# Shaping a minibinder for a mycobacterial methyltransferase

The target is a putative SAM-dependent methyltransferase from Mycobacteriaceae.

Target sequence: MTHRIDWDDAYRGQQTPPWSIGAPQPEYAAIIDTEGAVAGEVLDAGCGHAELALALAARGHTVVGVDLSPTAVAAAAAAAEDRGLANATFVAADISTLTGYDGRFGTIFDSGLLHALPDELRDGYLRSMYRAAAPGARFYILAFGTGAFGEHDGPGPTQFTEEQLREEVSRYWQVDGIRPAQLHAALPEGRAQMPGFLVTARKA

Starting binder: MTLLDLFLERLKESGAETSEELYAVFREFEAEAKRRFAEGDQSEAFKGLTPNEFLLDLIEVRFEVGIMLFQQARWRAAQ

Here is the predicted structure of the unmutated complex.
Amino acid sequence: MTHRIDWDDAYRGQQTPPWSIGAPQPEYAAIIDTEGAVAGEVLDAGCGHAELALALAARGHTVVGVDLSPTAVAAAAAAAEDRGLANATFVAADISTLTGYDGRFGTIFDSGLLHALPDELRDGYLRSMYRAAAPGARFYILAFGTGAFGEHDGPGPTQFTEEQLREEVSRYWQVDGIRPAQLHAALPEGRAQMPGFLVTARKA
Amino acid sequence: MTLLDLFLERLKESGAETSEELYAVFREFEAEAKRRFAEGDQSEAFKGLTPNEFLLDLIEVRFEVGIMLFQQARWRAAQ
């Protein structure tokens, strides 16, 4: 018999995704420090442990973080309380069918949700974000591109082409730009980078 | 037993050793899981799940597959 990889041991040695790096992804860190890039109330869609939402709140923005995981939301809320950040609110909900926020947010960040959702839910998610967006709102997406996991068409999170992102996002949003970007991962031996895209879109 | 536990058992039983084999197992598993949830499967991995809980579990499987691929790619590069 050939040896088998013990996938269970590999999984148990990693408690958080490598791309959850304890801080905002560098592409988003640059955006939130850019004058005029973040306006109005902010939605952090698929916020997870909420590194981005907490960074936005620390800068004085009113932020709502939404994630499916009640455990992640509770951890994010605890971190906000520990840091004295009353301007961050966290909600456990299915963001792909989000309601109750019509026209509220001037800025929306996709925090790893678009590439994580099953394919059939992506369109509903993009539409839900458009509904939650105020007129003139900006939508930033940071998503894996082809080759992010070393294999084309690999399993797991969706690995987009630029053309696919443009086609899907432009169904609802005016796409201002799509450019190559790196998603950072934290490893025991240091940081690594995976190819992806930064999408900038707006509700015109 | 969670949906992720069930996937890991399926993966172990499959004997998958390559990314392509992992992908095949994942695709079949995801399709099966969606069918079983829609049919109201009462086995431990599905029993009592709300639509939101099922979606969260499915996303967790997708992320863990990504972690496996990422770690395998790093391990191969280090050899």
């Amino acid at each position: 018999m050939t040896h088998r990889i013990d996938w269970d041991d590999a999984y148990r040695g990693q408690q958080t995704p490598p791309w959850s790096i304890g801080a905002p992804q560098p592409e988003y860190a640059a955006i939130i420090d850019t004058e005029g890039a973040v306006a109005g109330e902010v939605l952090d869609a698929g916020c997870g442990h909420a590194e981005l939402a907490l960074a936005l709140a620390a800068r004085g923005h009113t932020v709502v973080g939404v994630d499916l995981s009640p455990t992640a939301v509770a951890a994010a809320a605890a971190a906000a309380e520990d840091r004295g950040l009353a301007n961050a609110t966290f909600v456990a909900a299915d963001i792909s069918t989000l309601t109750g926020y019509d026209g509220r947010f001037g800025t929306i960040f996709d925090s790893g949700l678009l590439h994580a959702l099953p394919d059939e839910l992506r369109d509903g998610y993009l539409r839900s974000m458009y509904r939650a967006a105020a007129p003139g709102a900006r939508f930033y997406i940071l998503a894996f591109g082809t080759g992010a996991f070393g294999e084309h068409d690999g399993p797991g999170p969706t690995q987009f082409t630029e053309e696919q992102l443009r086609e899907e996002v432009s169904r609802y949003w005016q796409v201002d730009g799509i450019r190559p970007a790196q998603l950072h991962a934290a490893l025991p031996e240091g940081r690594a980078q995976m190819p992806g895209f930064l999408v900038t879109a707006r509700k015109a | 037993m969670t949906l992720l536990d069930l996937f890991l058992e399926r993966l172990k039983e499959s004997g998958a050793e390559t990314s392509e084999e992992l992908y095949a197992v994942f695709r079949e598993f995801e399709a099966e899981a969606k069918r079983r949830f829609a049919e109201g499967d009462q086995s431990e991995a599905f029993k009592g799940l709300t639509p939101n809980e099922f979606l969260l579990d499915l996303i967790e499987v997708r992320f863990e597959v990504g972690i496996m691929l990422f770690q395998q790619a790093r391990w191969r590069a280090a050899q």

Every structure and outcome here is a computed prediction, with no affinity measurement behind it.

## 1. Ser19→His

In the starting binder, our first baseline, Ser19 on helix 2 grazes target Glu151. What does Ser19→His do? The design is level with the baseline by the score and is set aside. Histidine rests against target His152 without evident benefit.

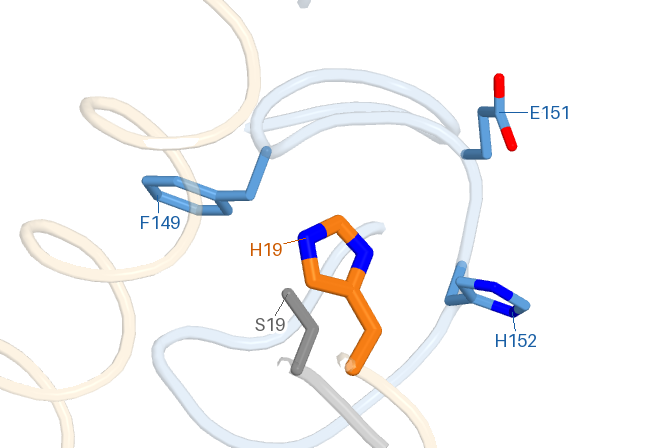
Ser19→His near target Phe149, Glu151 and His152, with the old side chain gray, the new one orange and target residues blue. Each close-up shows one of several predicted models, with close polar atoms joined by dashes; only those that persist from model to model count as bonds in the text.

## 2. Leu56→Arg

Binder Leu56, on helix 3, lies against target Leu68 and Ser69. How does Leu56→Arg fare? The score is about the same, so leucine stays. Arginine keeps only the Ser69 contact, suggesting that touching Leu68 from here is dispensable.

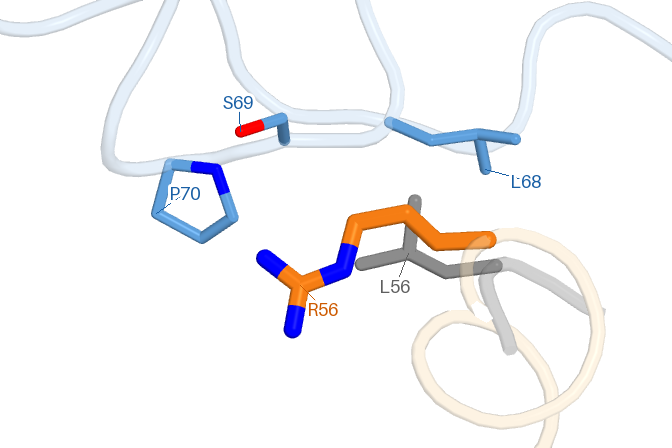
Leu56→Arg beside target Leu68, Ser69 and Pro70.

## 3. Gly15→Tyr/Tyr23→Ser/Arg62→Met

The binder's loop residue Gly15 has no lasting target contact, while Tyr23 on helix 2 meets target Gly154 and Pro155. Arg62 on binder helix 3 hydrogen-bonds to target Thr158 and the backbone of Ala116 and Gly156. What follows from Gly15→Tyr/Tyr23→Ser/Arg62→Met?

This design is inferior by the score and is dropped. It cannot be placed reliably on the target. Losing arginine's hydrogen bonds or tyrosine's packing could be responsible, but the mutations cannot be judged separately.

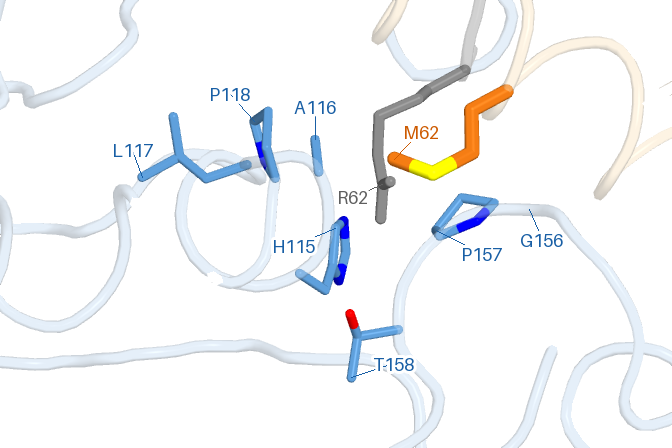
Arg62→Met among target Ala116, Leu117, Gly156 and Thr158.

## 4. Glu13→Asp

Glu13, on binder helix 1, makes no consistent contact with the target. Does Glu13→Asp matter? By the score it makes little difference, and the baseline stands. Aspartate keeps the charge and likewise finds no partner.

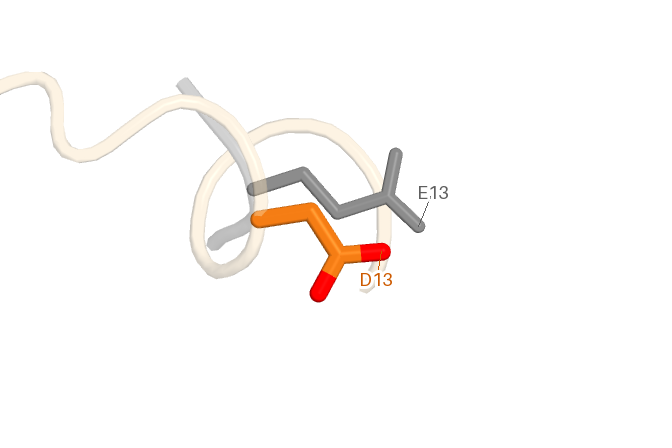
Glu13→Asp, with no target residue near enough to draw.

## 5. Leu69→Ile/Gln71→Lys/Arg74→Phe

On binder helix 3, Leu69 brushes target Phe149 and Pro155, Gln71 skims target Ala10 and Gln14, and Arg74 forms a salt bridge with target Glu189. Where does Leu69→Ile/Gln71→Lys/Arg74→Phe rank?

It is far inferior by the score and is discarded. No dependable arrangement of the complex emerges. Phenylalanine cannot form the salt bridge, which may contribute, although either companion mutation could also be costly.

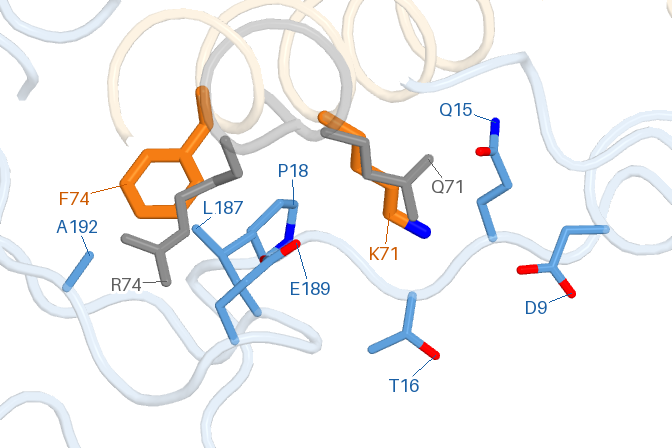
Gln71→Lys/Arg74→Phe near target Pro18, Leu187 and Glu189.

## 6. Arg62→Leu

Binder Arg62 links two stretches of the target through hydrogen bonds to Ala116, Gly156 and Thr158. What happens with Arg62→Leu alone?

By the score, the result is far inferior, so arginine remains. The binder's placement becomes uncertain. Backbone carbonyls accept hydrogen bonds, and neither a leucine nor a methionine side chain can donate one, which plausibly explains why both designs lacking Arg62 suffer.

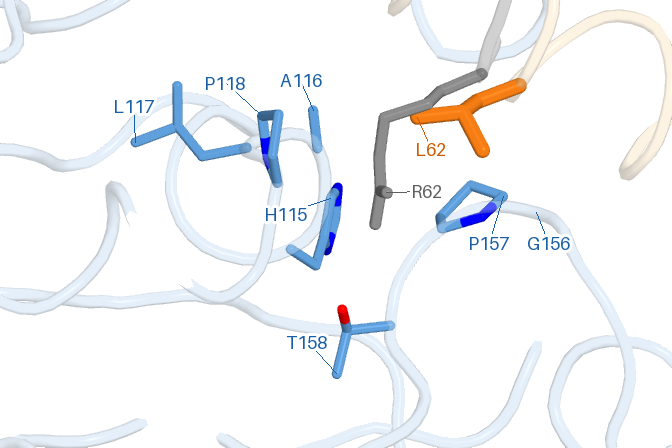
Arg62→Leu among target Ala116, Leu117, Gly156 and Thr158.

## 7. Asn52→Glu

Asn52, early in binder helix 3, leans on target Leu68. What is the effect of Asn52→Glu? The two designs are comparable by the score, and asparagine is retained. Glutamate touches the same leucine, so this contact seems indifferent to the added charge.

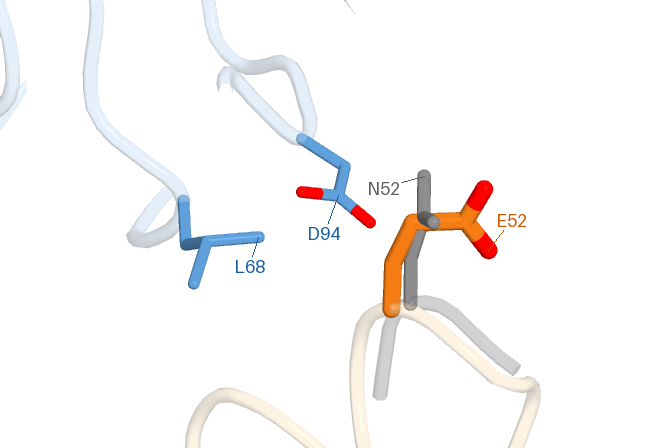
Asn52→Glu beside target Leu68 and Asp94.

## 8. Lys12→His

Lys12, on binder helix 1, only just reaches target Asp8. How does Lys12→His compare? It roughly ties by the score, leaving the baseline in place. Histidine has no persistent target contact, so the original touch probably contributes little.

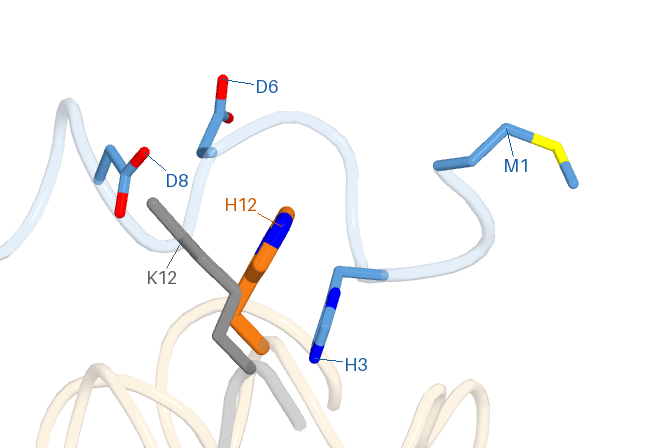
Lys12→His near target His3, Asp6 and Asp8.

## 9. Leu55→Thr

Binder Leu55, on helix 3, nestles against target Leu68, Pro118 and Leu121. What comes of Leu55→Thr? The score hardly moves, and leucine stays. Threonine merely grazes that hydrophobic patch, while binder Phe63 picks up target Pro17. The contacts do not clearly explain why the lost packing costs so little.

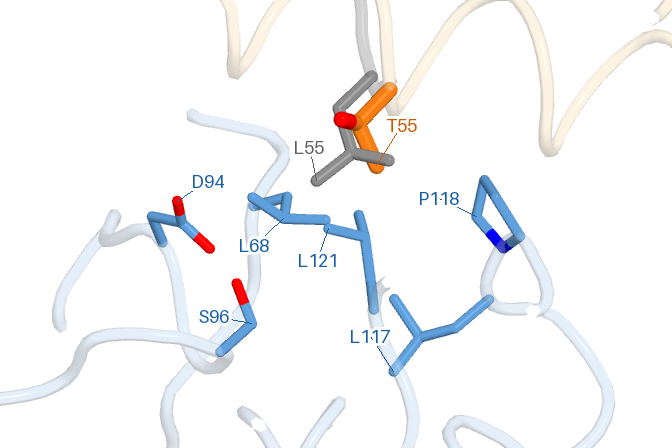
Leu55→Thr facing target Leu68, Pro118 and Leu121.

## 10. Ile59→Ala

Ile59, on binder helix 3, makes glancing contact with target Leu68, Ala116, Leu117 and Pro118. How does Ile59→Ala fare?

The design is superior by the score and becomes the baseline. Alanine settles against target Pro118, and the binder shifts. Its Thr18 backbone gains a hydrogen bond to target Trp7, while its Leu55 and Leu56 gain target Glu120 and Leu121 and give up Leu68 and Ser69, respectively. A salt bridge from binder Lys34 to target Glu120 is lost. The smaller side chain probably lets the helix seat more comfortably.

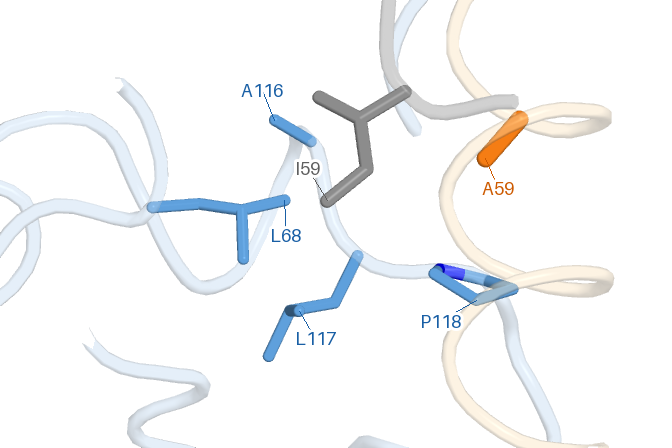
Ile59→Ala facing target Leu68, Ala116, Leu117 and Pro118.

## 11. Phe63→Asn

A turn further along, binder Phe63 presses against target Trp19 and Pro157. What does Phe63→Asn bring?

Far superior by the score, this design takes over as the baseline. Asparagine keeps the Pro157 contact and hydrogen-bonds to the backbone of target Ala116. Compared with the previous baseline, binder Arg62 gains hydrogen bonds to the target backbone at Ala116 and Leu117, plus packing against Gly156. Binder Glu64 and Met68 lose their hold on target Gln14. A compact amide likely suits this exposed backbone better than an aromatic ring, and may leave room for the arginine.

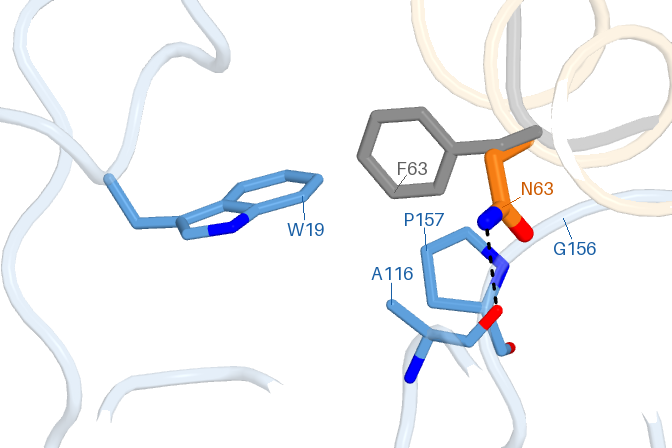
Phe63→Asn among target Trp19, Ala116, Gly156 and Pro157.

## 12. Ala16→Val/Glu17→Arg/Ala59→Phe

In the binder's loop, Ala16 skims target Ile5 and Trp7, and Glu17 makes a salt bridge with target Arg4 and a backbone hydrogen bond with Ile5. Binder Ala59 sits on target Pro118. Where does Ala16→Val/Glu17→Arg/Ala59→Phe land?

It is inferior by the score and is not kept. Valine's contacts stay faint, and arginine keeps the backbone bond but moves the salt bridge to target Asp6. Phenylalanine covers target Ala116, Leu117 and Pro118, while binder Arg62 loses its bonds to Ala116 and Leu117. Crowding from position 59 is a plausible cause, though not an isolated one.

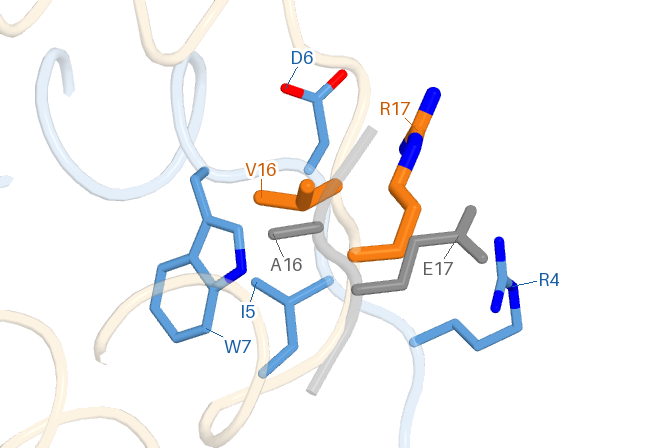
Ala16→Val/Glu17→Arg alongside target Arg4, Ile5, Asp6 and Trp7.

## 13. Tyr23→Val/Gln71→Ile/Trp75→Arg

Binder Tyr23 rests on target Gly154 and Pro155. Late in binder helix 3, Gln71 brushes target Gln14, Pro18 and Leu187, and Trp75 grazes target Glu189. What results from Tyr23→Val/Gln71→Ile/Trp75→Arg?

By the score the design is superior, and all three mutations enter the baseline. Valine holds target Pro155, isoleucine meets target Arg12 and Pro188, and arginine forms salt bridges with target Asp9 and Glu189. Binder Glu64 also pairs with target Arg12, although some contacts disappear, including the bond from binder Thr18 to target Trp7. Better charge matching may help, but the credit belongs to the set.

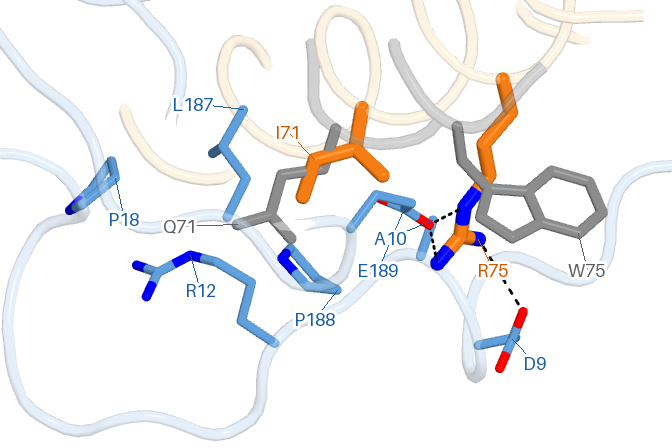
Gln71→Ile/Trp75→Arg near target Asp9, Arg12, Pro188 and Glu189.

## 14. Thr18→Met

The binder's loop residue Thr18 now lightly touches target Ile5 and Trp7. Does Thr18→Met change anything?

The design is far inferior by the score, so threonine stays. No trustworthy placement is predicted, and the faint original contacts do not explain the drop. Threonine may cap the start of helix 2, or methionine may crowd the target's N-terminal segment.

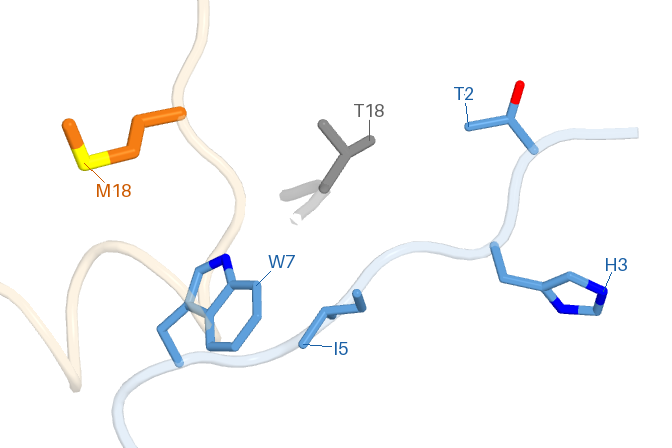
Thr18→Met laid onto the baseline's pose, near target Thr2, His3, Ile5 and Trp7.

## 15. Glu17→Asp

Binder Glu17 still pairs with target Arg4 and bonds backbone to backbone with Ile5. How does Glu17→Asp compare? It is equivalent by the score, and the baseline holds. Aspartate preserves both interactions, so either acid apparently reaches. Binder Gly66 gains a backbone hydrogen bond to target Pro155, with no evident payoff.

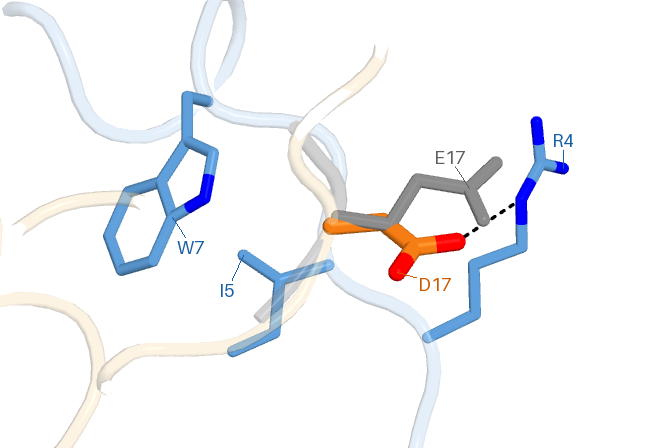
Glu17→Asp beside target Arg4, Ile5 and Trp7.

## 16. Ala16→Val

Ala16, in the same binder loop, just reaches target Ile5 and Trp7. What does Ala16→Val do alone? The score is essentially unchanged, and alanine remains. The new residue lies against target Trp7 and hydrogen-bonds to it through its backbone. This tolerance suggests that the loss in design 12 comes from the other mutations, though the baselines differ.

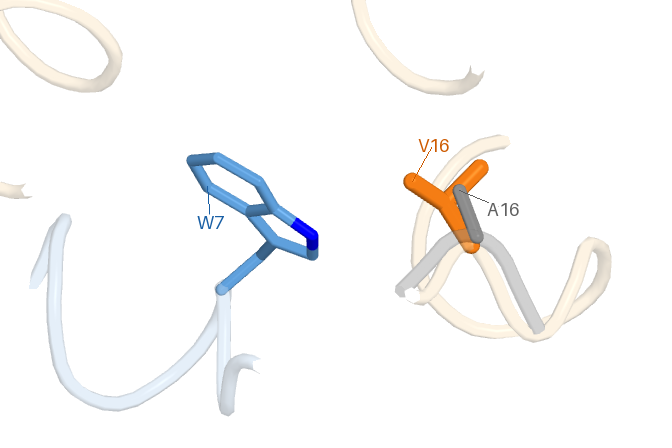
Ala16→Val beside target Trp7.

## What this target wants

The best binder is design 13, which carries Tyr23→Val/Ile59→Ala/Phe63→Asn/Gln71→Ile/Trp75→Arg. It is far superior to the start by the score, and its interface is predicted with confidence.

Final sequence: MTLLDLFLERLKESGAETSEELVAVFREFEAEAKRRFAEGDQSEAFKGLTPNEFLLDLAEVRNEVGIMLFIQARRRAAQ

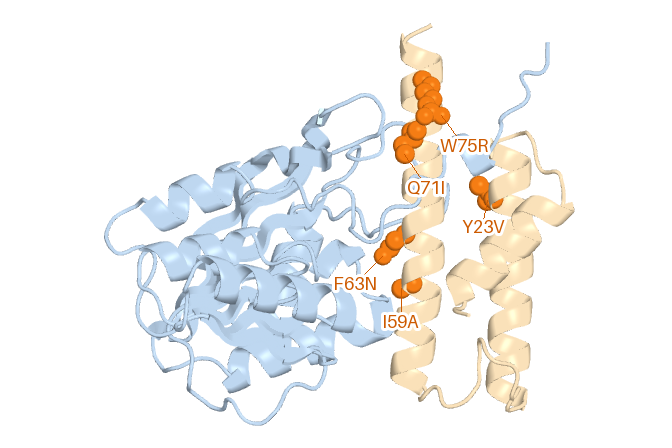
The final complex, with the target pale blue, the binder pale orange and side chains that differ from the start as orange spheres.

The predictions favor a binder whose helix 3 offers hydrogen-bond donors to the target's loop backbone: Arg62 for target Ala116, Leu117 and Gly156, and Asn63 for target Ala116. Nearby, they favor a small side chain at binder position 59, against target Pro118.

Hydrophobic packing surrounds this polar center. Binder Leu55 and Leu56 cover target Pro118 and Leu121, though each tolerates a polar replacement in the starting design. Binder Val23, Phe26 and Val65 gather around target Pro155, and binder Leu11, Leu22 and Met68 around target Trp7. At the edges, the preferred design sets an acid at binder position 17 against target Arg4, and binder Arg75 against target Asp9 and Glu189, the latter supported only together with Val23 and Ile71.

The predictions argue against a nonpolar residue at binder position 62, phenylalanine at 63, methionine at 18 and bulk at 59, and more tentatively against replacing Arg74. Extra peripheral contacts alone bring little predicted gain.